Editing an antibody Fv against bacterial ribosomal protein bS6

Target, small ribosomal subunit protein bS6: MRNYEIMFIVRPTLGEDEVKKVVKDFSDIITKNGGKVTKEENMGQRELAYEIKDFKSGYYFVFEVEAKDNKAIKEFDRLALINNDIVRHLITKVEE

Starting Fv: VH: DVQLQESGPSLVKPSQTLSLTCSVTGDSISIKRWSWIRKFPGNRLEYMGFVDAFALTNYNPSLKSRISITRDTSKNQYYLDLNSVTTEDTATYYCANKTLKYWGQGTLVTVSA VL: DIVLTQSPATLSVTPGNSVSLSCRASQSVENRLHWYQQKSHESPRLLIKYASQLVSGIPSRFSGSGSGTDFTLSINSVETEDFGMYFCQQSEATLDTFGGGTKLEIK

Computed backbone of the complex, before any changes:
Amino acid sequence: MRNYEIMFIVRPTLGEDEVKKVVKDFSDIITKNGGKVTKEENMGQRELAYEIKDFKSGYYFVFEVEAKDNKAIKEFDRLALINNDIVRHLITKVEE
Amino acid sequence: DVQLQESGPSLVKPSQTLSLTCSVTGDSISIKRWSWIRKFPGNRLEYMGFVDAFALTNYNPSLKSRISITRDTSKNQYYLDLNSVTTEDTATYYCANKTLKYWGQGTLVTVSA
Amino acid sequence: DIVLTQSPATLSVTPGNSVSLSCRASQSVENRLHWYQQKSHESPRLLIKYASQLVSGIPSRFSGSGSGTDFTLSINSVETEDFGMYFCQQSEATLDTFGGGTKLEIK
């Protein structure tokens, strides 16, 4: 069993309900691809350390993910790279 | 083989800024979250805050107006600055990863006139 | 803030006997409760993660149990190297908190 941490930032121009849908959609990507989101953490709206995709802030989230393989996190990565609502993301394998 | 090592002064005068460096080997600081913790005389541990992979910070509310955690990914180091110290800030300071599995050796900082 | 209350503050034990240390959280931390040992002049050492998972390299005489708000660290047949401070720590909140510690000392 593998453990992952996914950090991602949703663009600040979305309304509250739109942000919730983005987060839900990306949580569903994990579960539809054999993973489990064991914790979802809303870090709030944050000013970014530097401007990314012309944004100076965003809504910051962390998923803790458990999966038997890397299928779920690969699909998350692929869709996050092409989604205009995702400012930045990073997937890290957690040791042990 | 993640290793962390604190460095900095062992004595700081009241009202000055306490500044510490954590040097990390065996992992890149750019991709994970990294913490500062302190232990007061009397064995009380306090989680001070962390810096994350996006260089964003989260601070203990009791320290928010005084604390700054920064990093230099080119040196694989991250830093603690604690402003306006008093004798109540005398403690052993630890750097650690976010899961608190890997800790530095700790450095005692005494705040005294 | 999630407050962790450890009891007892001090526990005196003869080597070979078994002990249990308590940690209670002010609100549920689910299974995100971890146990550390700290001996004099050393950094904390992680013993148990996620309430009950023994960390690689930690002797099997250590075990953890509980969920939600009530947690226990057990040491079967205490050895002389086990004396020192024990802390619980939660990672459910964004910022971690620690218990006040239990000192395990020789009787």
């Amino acid at each position: 069993m593998r453990n992952y941490e996914i950090m991602f930032i949703v663009r600040p121009t979305l309304g509250e309900d739109e942000v919730k849908k983005v987060v839900k959609d990306f949580s569903d990507i994990i579960t539809k691809n054999g993973g489990k989101v064991t914790k979802e953490e809303n870090m709030g709206q944050r000013e970014l350390a530097y401007e990314i995709k012309d944004f100076k802030s965003g809504y910051y989230f962390v998923f803790e993910v458990e999966a038997k393989d890397n299928k779920a996190i690969k699909e998350f990565d692929r869709l996050a790279l092409i989604n205009n609502d995702i400012v930045r993301h990073l997937i890290t394998k957690v040791e042990e | 083989d993640v290793q962390l090592q604190e460095s900095g002064p062992s004595l700081v005068k009241p009202s000055q800024t306490l500044s510490l460096t954590c040097s990390v080997t065996g992992d890149s600081i750019s991709i994970k979250r990294w913490s500062w913790i302190r232990k007061f005389p009397g064995n009380r541990l306090e989680y001070m805050g962390f810096v994350d992979a996006f260089a964003l910070t989260n601070y203990n509310p009791s320290l928010k107006s005084r604390i700054s955690i920064t990093r230099d990914t080119s040196k694989n180091q991250y830093y603690l600055d604690l402003n306006s110290v008093t004798t109540e800030d005398t403690a052993t300071y630890y750097c650690a990863n976010k899961t608190l599995k890997y800790w530095g050796q700790g450095t005692l900082v005494t705040v005294s006139a | 803030d999630i407050v962790l209350t450890q009891s007892p503050a001090t526990l005196s034990v003869t080597p070979g006997n078994s002990v249990s240390l308590s940690c209670r959280a002010s609100q549920s931390v689910e299974n995100r409760l971890h146990w550390y040992q700290q001996k004099s002049h050393e950094s904390p050492r992680l013993l148990i993660k996620y309430a009950s998972q023994l960390v690689s390299g930690i002797p099997s005489r250590f075990s953890g149990s509980g969920s939600g708000t009530d947690f226990t660290l057990s040491i079967n047949s205490v050895e002389t190297e086990d004396f020192g401070m024990y802390f619980c720590q939660q990672s459910e909140a964004t910022l971690d908190t620690f218990g006040g510690g239990t000192k395990l000392e020789i009787k």

The site lies mostly on the target's strands. It combines a hydrophobic patch (Met7, Ile9, Tyr60, Leu90) with acidic residues (Glu5, Glu41, Glu64, and Glu95 and Glu96 at the chain's end) and basic ones (Lys39, Arg46, Arg88).

Binder residues carry a VH or VL label, and all others belong to the target. Numbering is sequential along each chain. Structures and binding changes alike are computed predictions, with nothing measured at the bench. Each round starts from the parent, the best design so far.

1. VH F54Y with VH T57Y underperforms the starting design badly in silico. In CDR-H2, VH Phe54 lies against Met7, Ile9, Tyr60, Arg88, His89 and Leu90. Tyrosine loses Ile9, Tyr60 and His89 and reaches Ala49 and Tyr50 instead, while VH position 57 keeps its backbone hydrogen bond to Arg46. The added hydroxyl may suit the hydrophobic patch poorly, though neither edit is tested alone.

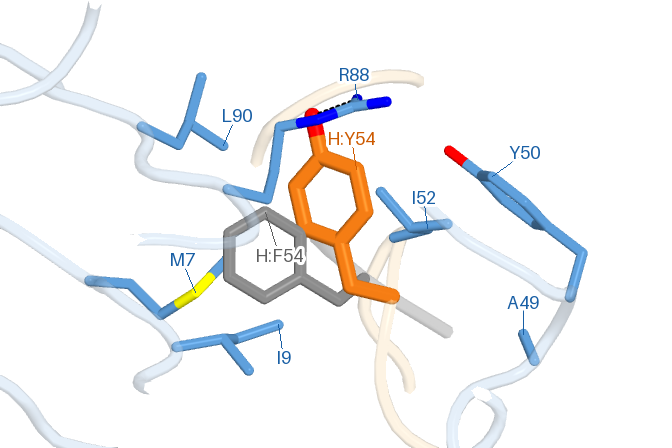
VH F54Y near target Met7, Ile9, Tyr50 and Leu90, with the old side chain gray, the new one orange and target residues blue. Throughout, dashed lines are the polar contacts of just the one model drawn; the description keeps to bonds found in a majority of the models.

2. VH I31H is computed to be about neutral, so the parent stays. Both side chains rest on Leu90 from CDR-H1, and histidine adds a backbone hydrogen bond to Thr92 with no evident benefit.

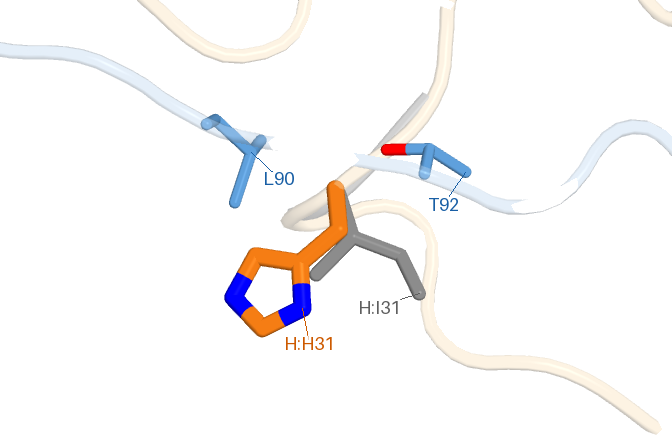
VH I31H beside target Leu90 and Thr92.

3. VH F54I, VL R32G and VL S56N are together computed to be strongly unfavorable. The complex cannot be placed reliably, so the new contacts are unknown. Plausible causes are removal of the VH Phe54 ring and of the salt bridge from VL Arg32, in CDR-L1, to Glu64. VL Ser56 has no consistent contact to lose.

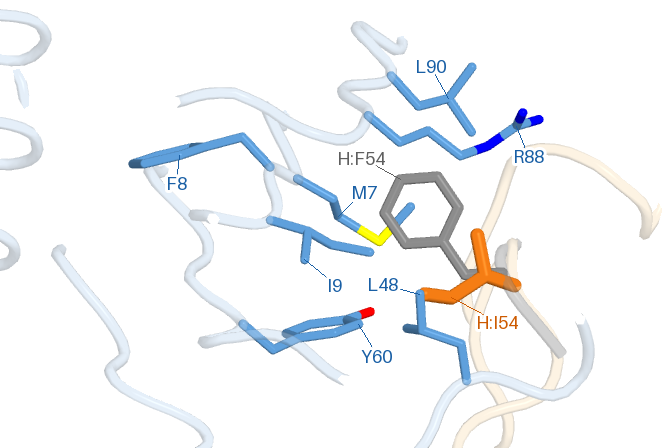
VH F54I with target Met7, Ile9, Tyr60 and Leu90.

4. VH K101S underperforms the parent in silico. This CDR-H3 lysine forms a salt bridge with Glu96, whereas the short, neutral serine finds no lasting partner. Reaching the target's acidic end appears worthwhile.

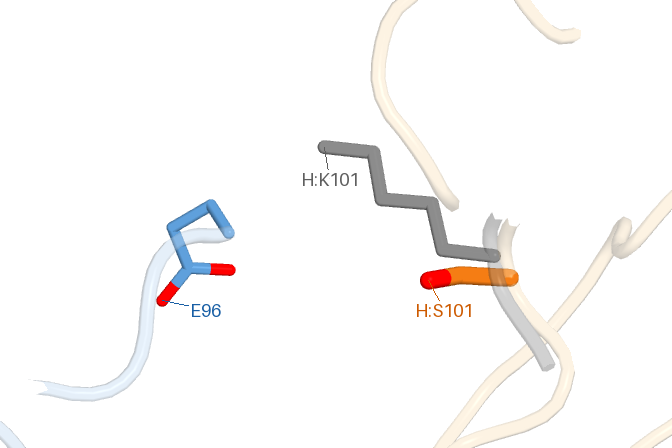
VH K101S beside target Glu96.

5. VL E92Q comes out level with the parent in silico and is not kept. This CDR-L3 position hydrogen-bonds to Lys39 through its backbone, which glutamine supplies just as glutamate does.

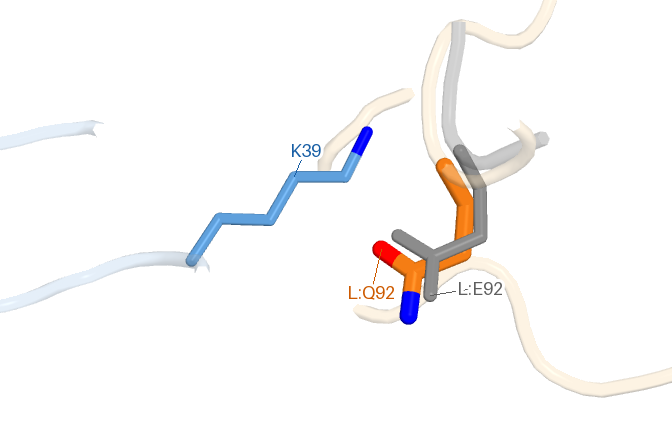
VL E92Q beside target Lys39.

6. VH I29V, VH L56F and VL S52T together outperform the parent in silico, and all are carried forward. In CDR-H2, VH Phe56 retains leucine's contacts with Arg46, Leu48 and Tyr60 and also reaches Ile9. Fuller coverage of the hydrophobic patch is the likeliest explanation. The other two positions make no stable contact before or after, though they could act indirectly.

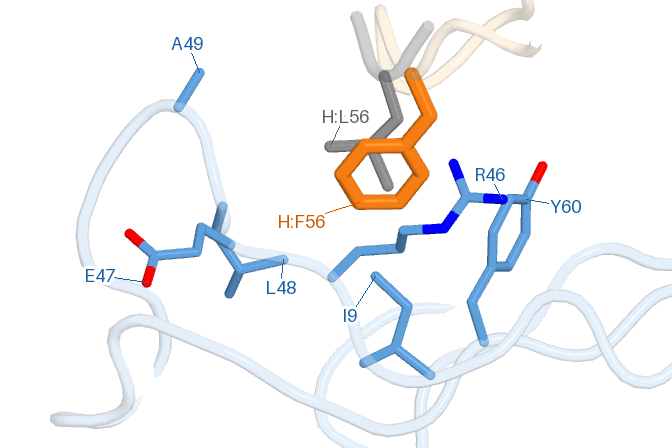
VH L56F among target Ile9, Arg46, Leu48 and Tyr60.

7. VH I31R makes little computed difference and is dropped. Isoleucine only grazes Leu90 and Thr92 in this parent, and arginine brushes those plus Ile91. As with histidine, this suggests a tolerant position at the rim.

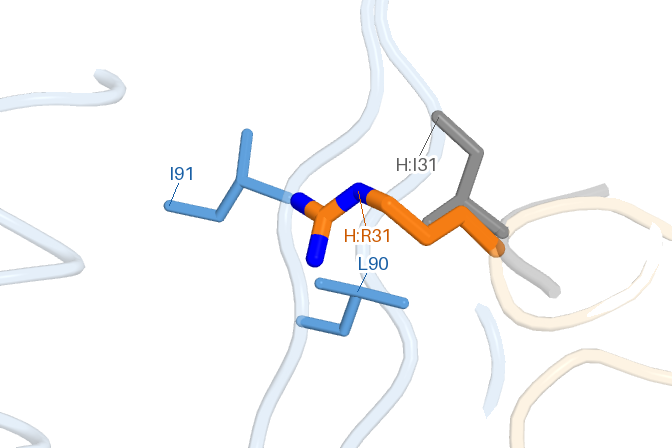
VH I31R near target Leu90 and Ile91.

8. VH R33Y, VL R32K and VL E92T underperform by a wide margin in silico. In CDR-H1, VH Arg33 forms salt bridges with Glu5 and Glu41; tyrosine trades them for a hydrogen bond to Glu5 and contact with Met7. VL Lys32 still pairs with Glu64 but loses arginine's contacts with Lys39 and the Thr38 backbone. VL Thr92 keeps the backbone bond. Either arginine could account for the drop, since neither replacement matches a guanidinium group's capacity for multiple polar contacts.

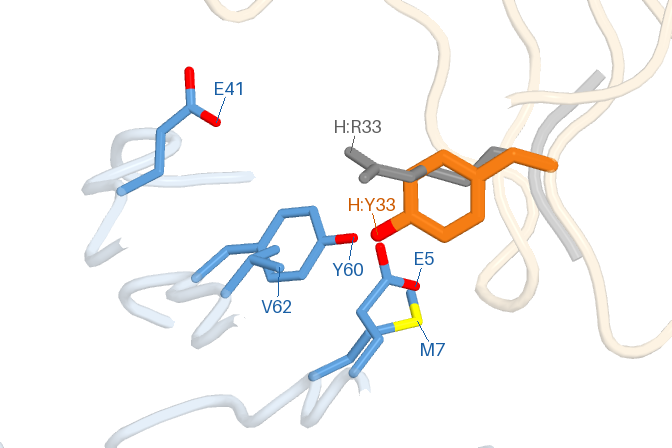
VH R33Y with target Glu5, Met7 and Glu41.

9. VL E30K plus VL E92A is computed to be favorable and becomes the parent. VL position 30, in CDR-L1, has no persistent contact either way, and VL Ala92 preserves the backbone bond to Lys39. Elsewhere, VH Arg33 gains a salt bridge to Glu64, VH Phe50 meets Met43, and VL Arg32 adds a hydrogen bond to Thr38. Making the binder less negative may suit this glutamate-rich surface, but the edits' shares cannot be separated.

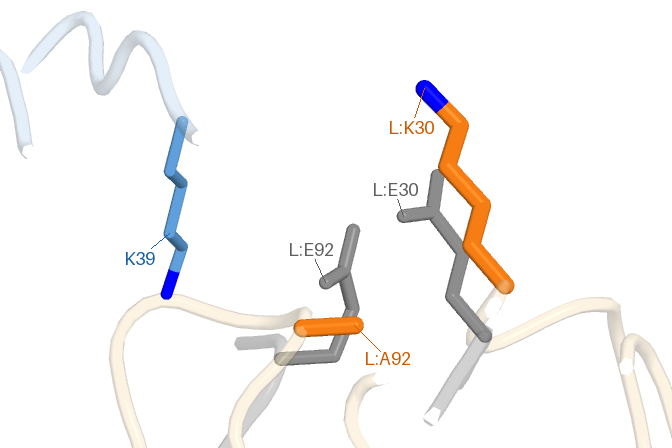
VL E92A and VL E30K with target Lys39.

10. With VH I31K, VH F54W and VH F56L, the design underperforms in silico. Tryptophan keeps every partner of VH Phe54 and adds Phe8, but VH Leu56 gives up Ile9 and VH Lys31 only skims Thr92. Hydrogen bonds from VH Asn58 to Arg46 and VL Ala92 to Lys39 also disappear. Undoing the round 6 phenylalanine may be the cost, or the bulkier tryptophan may shift the fit.

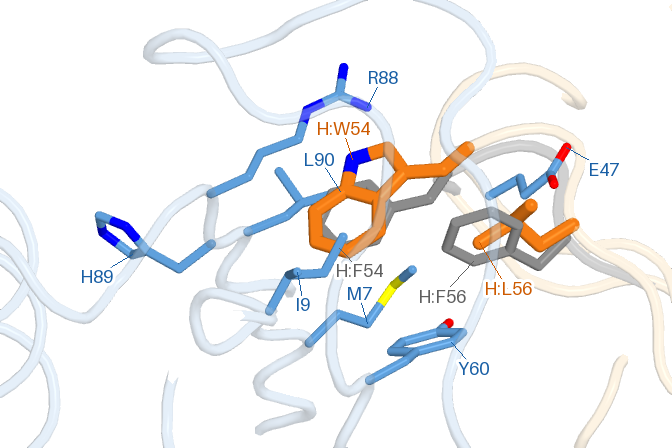
VH F54W and VH F56L against target Met7, Ile9, Tyr60 and Leu90.

11. VH R33P, VH D52N and VH Y102W are computed to be highly unfavorable as a set. Proline erases the salt bridges to Glu5, Glu41 and Glu64 and may distort CDR-H1. VH Asn52 still hydrogen-bonds to Tyr60 but no longer packs against it, and VH Trp102 adds a hydrogen bond to Glu95. CDR-H2 also sheds contacts with Met7, Met43 and Arg46, suggesting a disturbance beyond the edited residues.

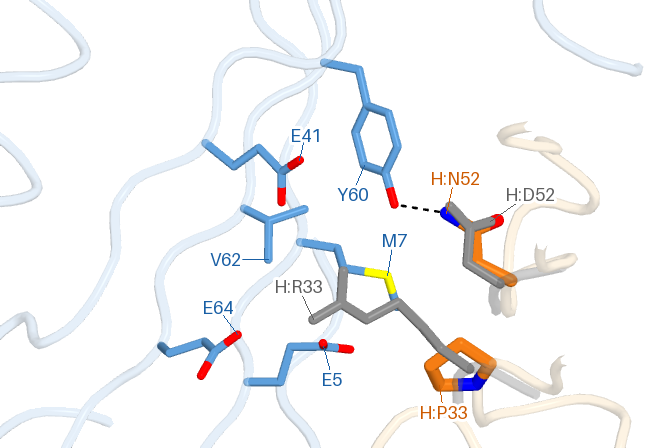
VH R33P and VH D52N near target Glu5, Glu41, Tyr60 and Glu64.

12. VH T99I with VL R32E underperforms sharply in silico. Isoleucine cannot make the CDR-H3 threonine's hydrogen bond to Glu95. VL Glu32 turns a like-charge approach to Lys39 into a salt bridge, but loses Glu64 and Thr38, and backbone bonds from VL Ala92 and VL Ala93 to Lys39 vanish. Pairing with Lys39 seems poor compensation for these combined losses.

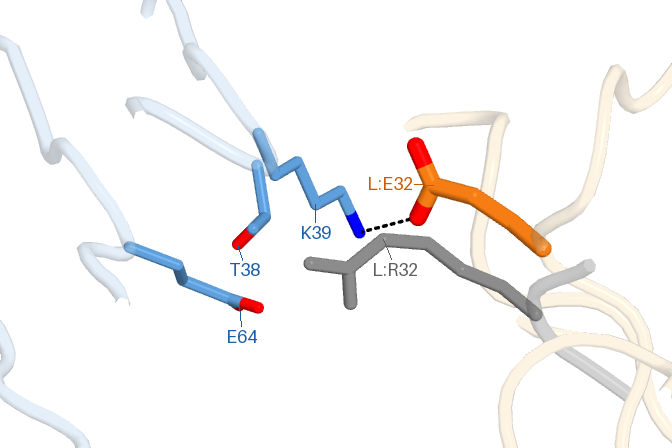
VL R32E with target Thr38, Lys39 and Glu64.

13. For VH A53V with VH F56P, the computed effect is very unfavorable. Valine sits on Met7 as alanine does. Proline abandons Ile9 and Tyr60 and scarcely reaches Arg46 and Glu47, while neighboring VH Thr57 loses its backbone bond to Arg46. A missing ring and a constrained CDR-H2 backbone are probable causes.

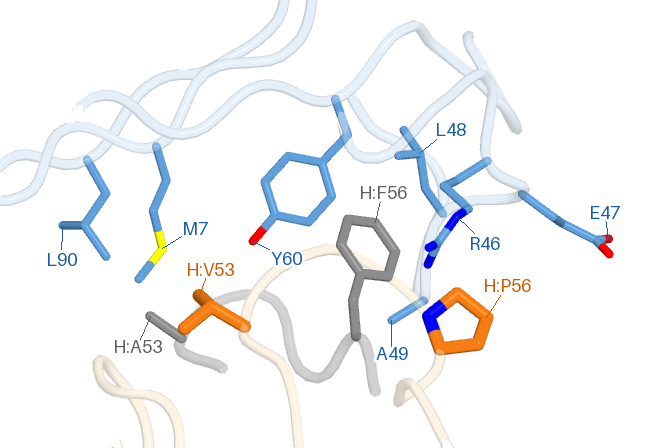
VH F56P and VH A53V near target Met7, Arg46, Glu47 and Tyr60.

14. VL Y50F roughly matches the parent in silico and is not adopted. Removing this CDR-L2 hydroxyl ends a marginal contact with Glu64, and VL Arg32 loses a hydrogen bond to Thr38. Neither seems to matter much here.

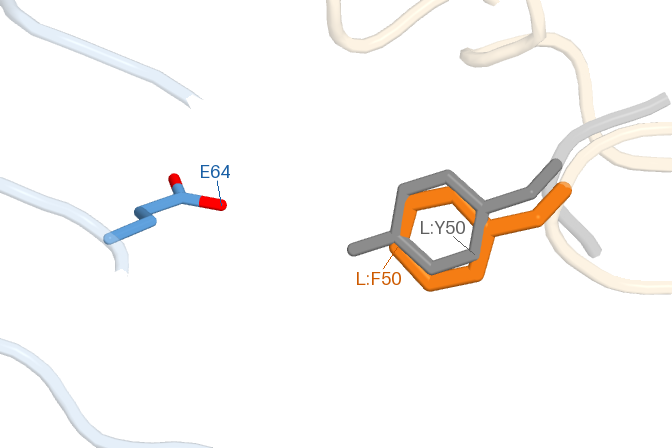
VL Y50F near target Glu64.

15. VL D96Y outperforms the parent in silico and is kept. The CDR-L3 aspartate has no regular target contact, and tyrosine merely brushes Lys39, so direct contact explains little. However, VH Lys98 in CDR-H3 takes over the Glu5 and Glu64 salt bridges from VH Arg33. Removing the aspartate may free that lysine or ease repulsion from the target's glutamates.

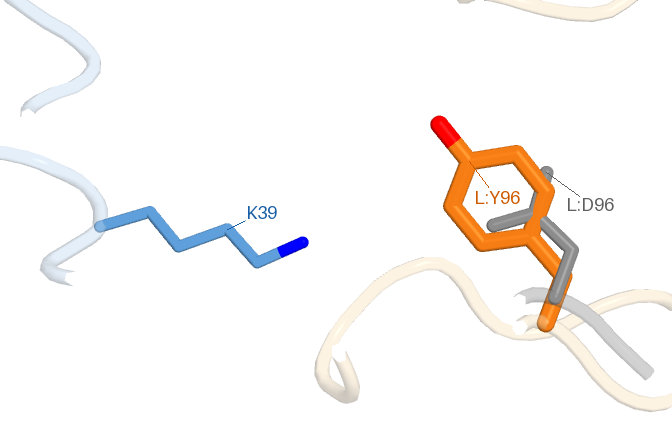
VL D96Y beside target Lys39.

16. VH R33V is computed to be unfavorable, and the parent stands. Valine loses the remaining salt bridge to Glu41 and hardly touches Glu5, although VL Ala92 gains a backbone bond to Lys39. The arginine apparently still contributes with VH Lys98 engaged.

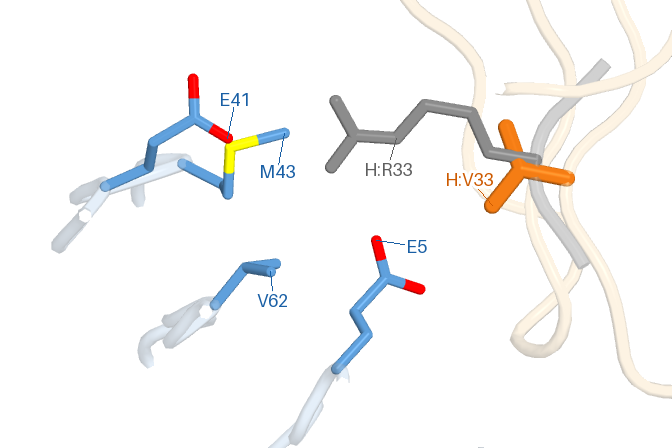
VH R33V with target Glu5, Glu41, Met43 and Val62.

The best design comes from round 15 and far outperforms the start in silico. It carries VH I29V and L56F, with VL E30K, S52T, E92A and D96Y.

Final Fv: VH: DVQLQESGPSLVKPSQTLSLTCSVTGDSVSIKRWSWIRKFPGNRLEYMGFVDAFAFTNYNPSLKSRISITRDTSKNQYYLDLNSVTTEDTATYYCANKTLKYWGQGTLVTVSA VL: DIVLTQSPATLSVTPGNSVSLSCRASQSVKNRLHWYQQKSHESPRLLIKYATQLVSGIPSRFSGSGSGTDFTLSINSVETEDFGMYFCQQSAATLYTFGGGTKLEIK

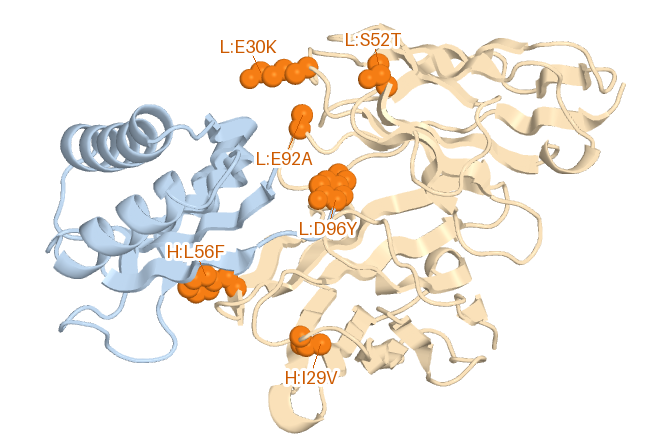
The final complex, with the target pale blue, the binder pale orange and side chains that differ from the start as orange spheres.

Against this target, the predictions favor phenylalanines at VH 54 and 56 to cover the hydrophobic patch. For the glutamates they favor long, positive side chains: VH Arg33 at Glu41, VH Lys98 at Glu5 and Glu64, VL Arg32 at Glu64, and VH Lys101 at Glu96, where the final contact is to the backbone. Lys39 is served by the CDR-L3 backbone, and designs that shed acidic side chains at VL 30, 92 and 96 fare better, although neutralizing VL 92 alone changes little.

VH 31 and VL 50 tolerate the substitutions tried. The changes to avoid, judging partly from combined edits, are proline at VH 33 or 56, replacing either phenylalanine, and giving up the arginines or lysines that face the glutamates.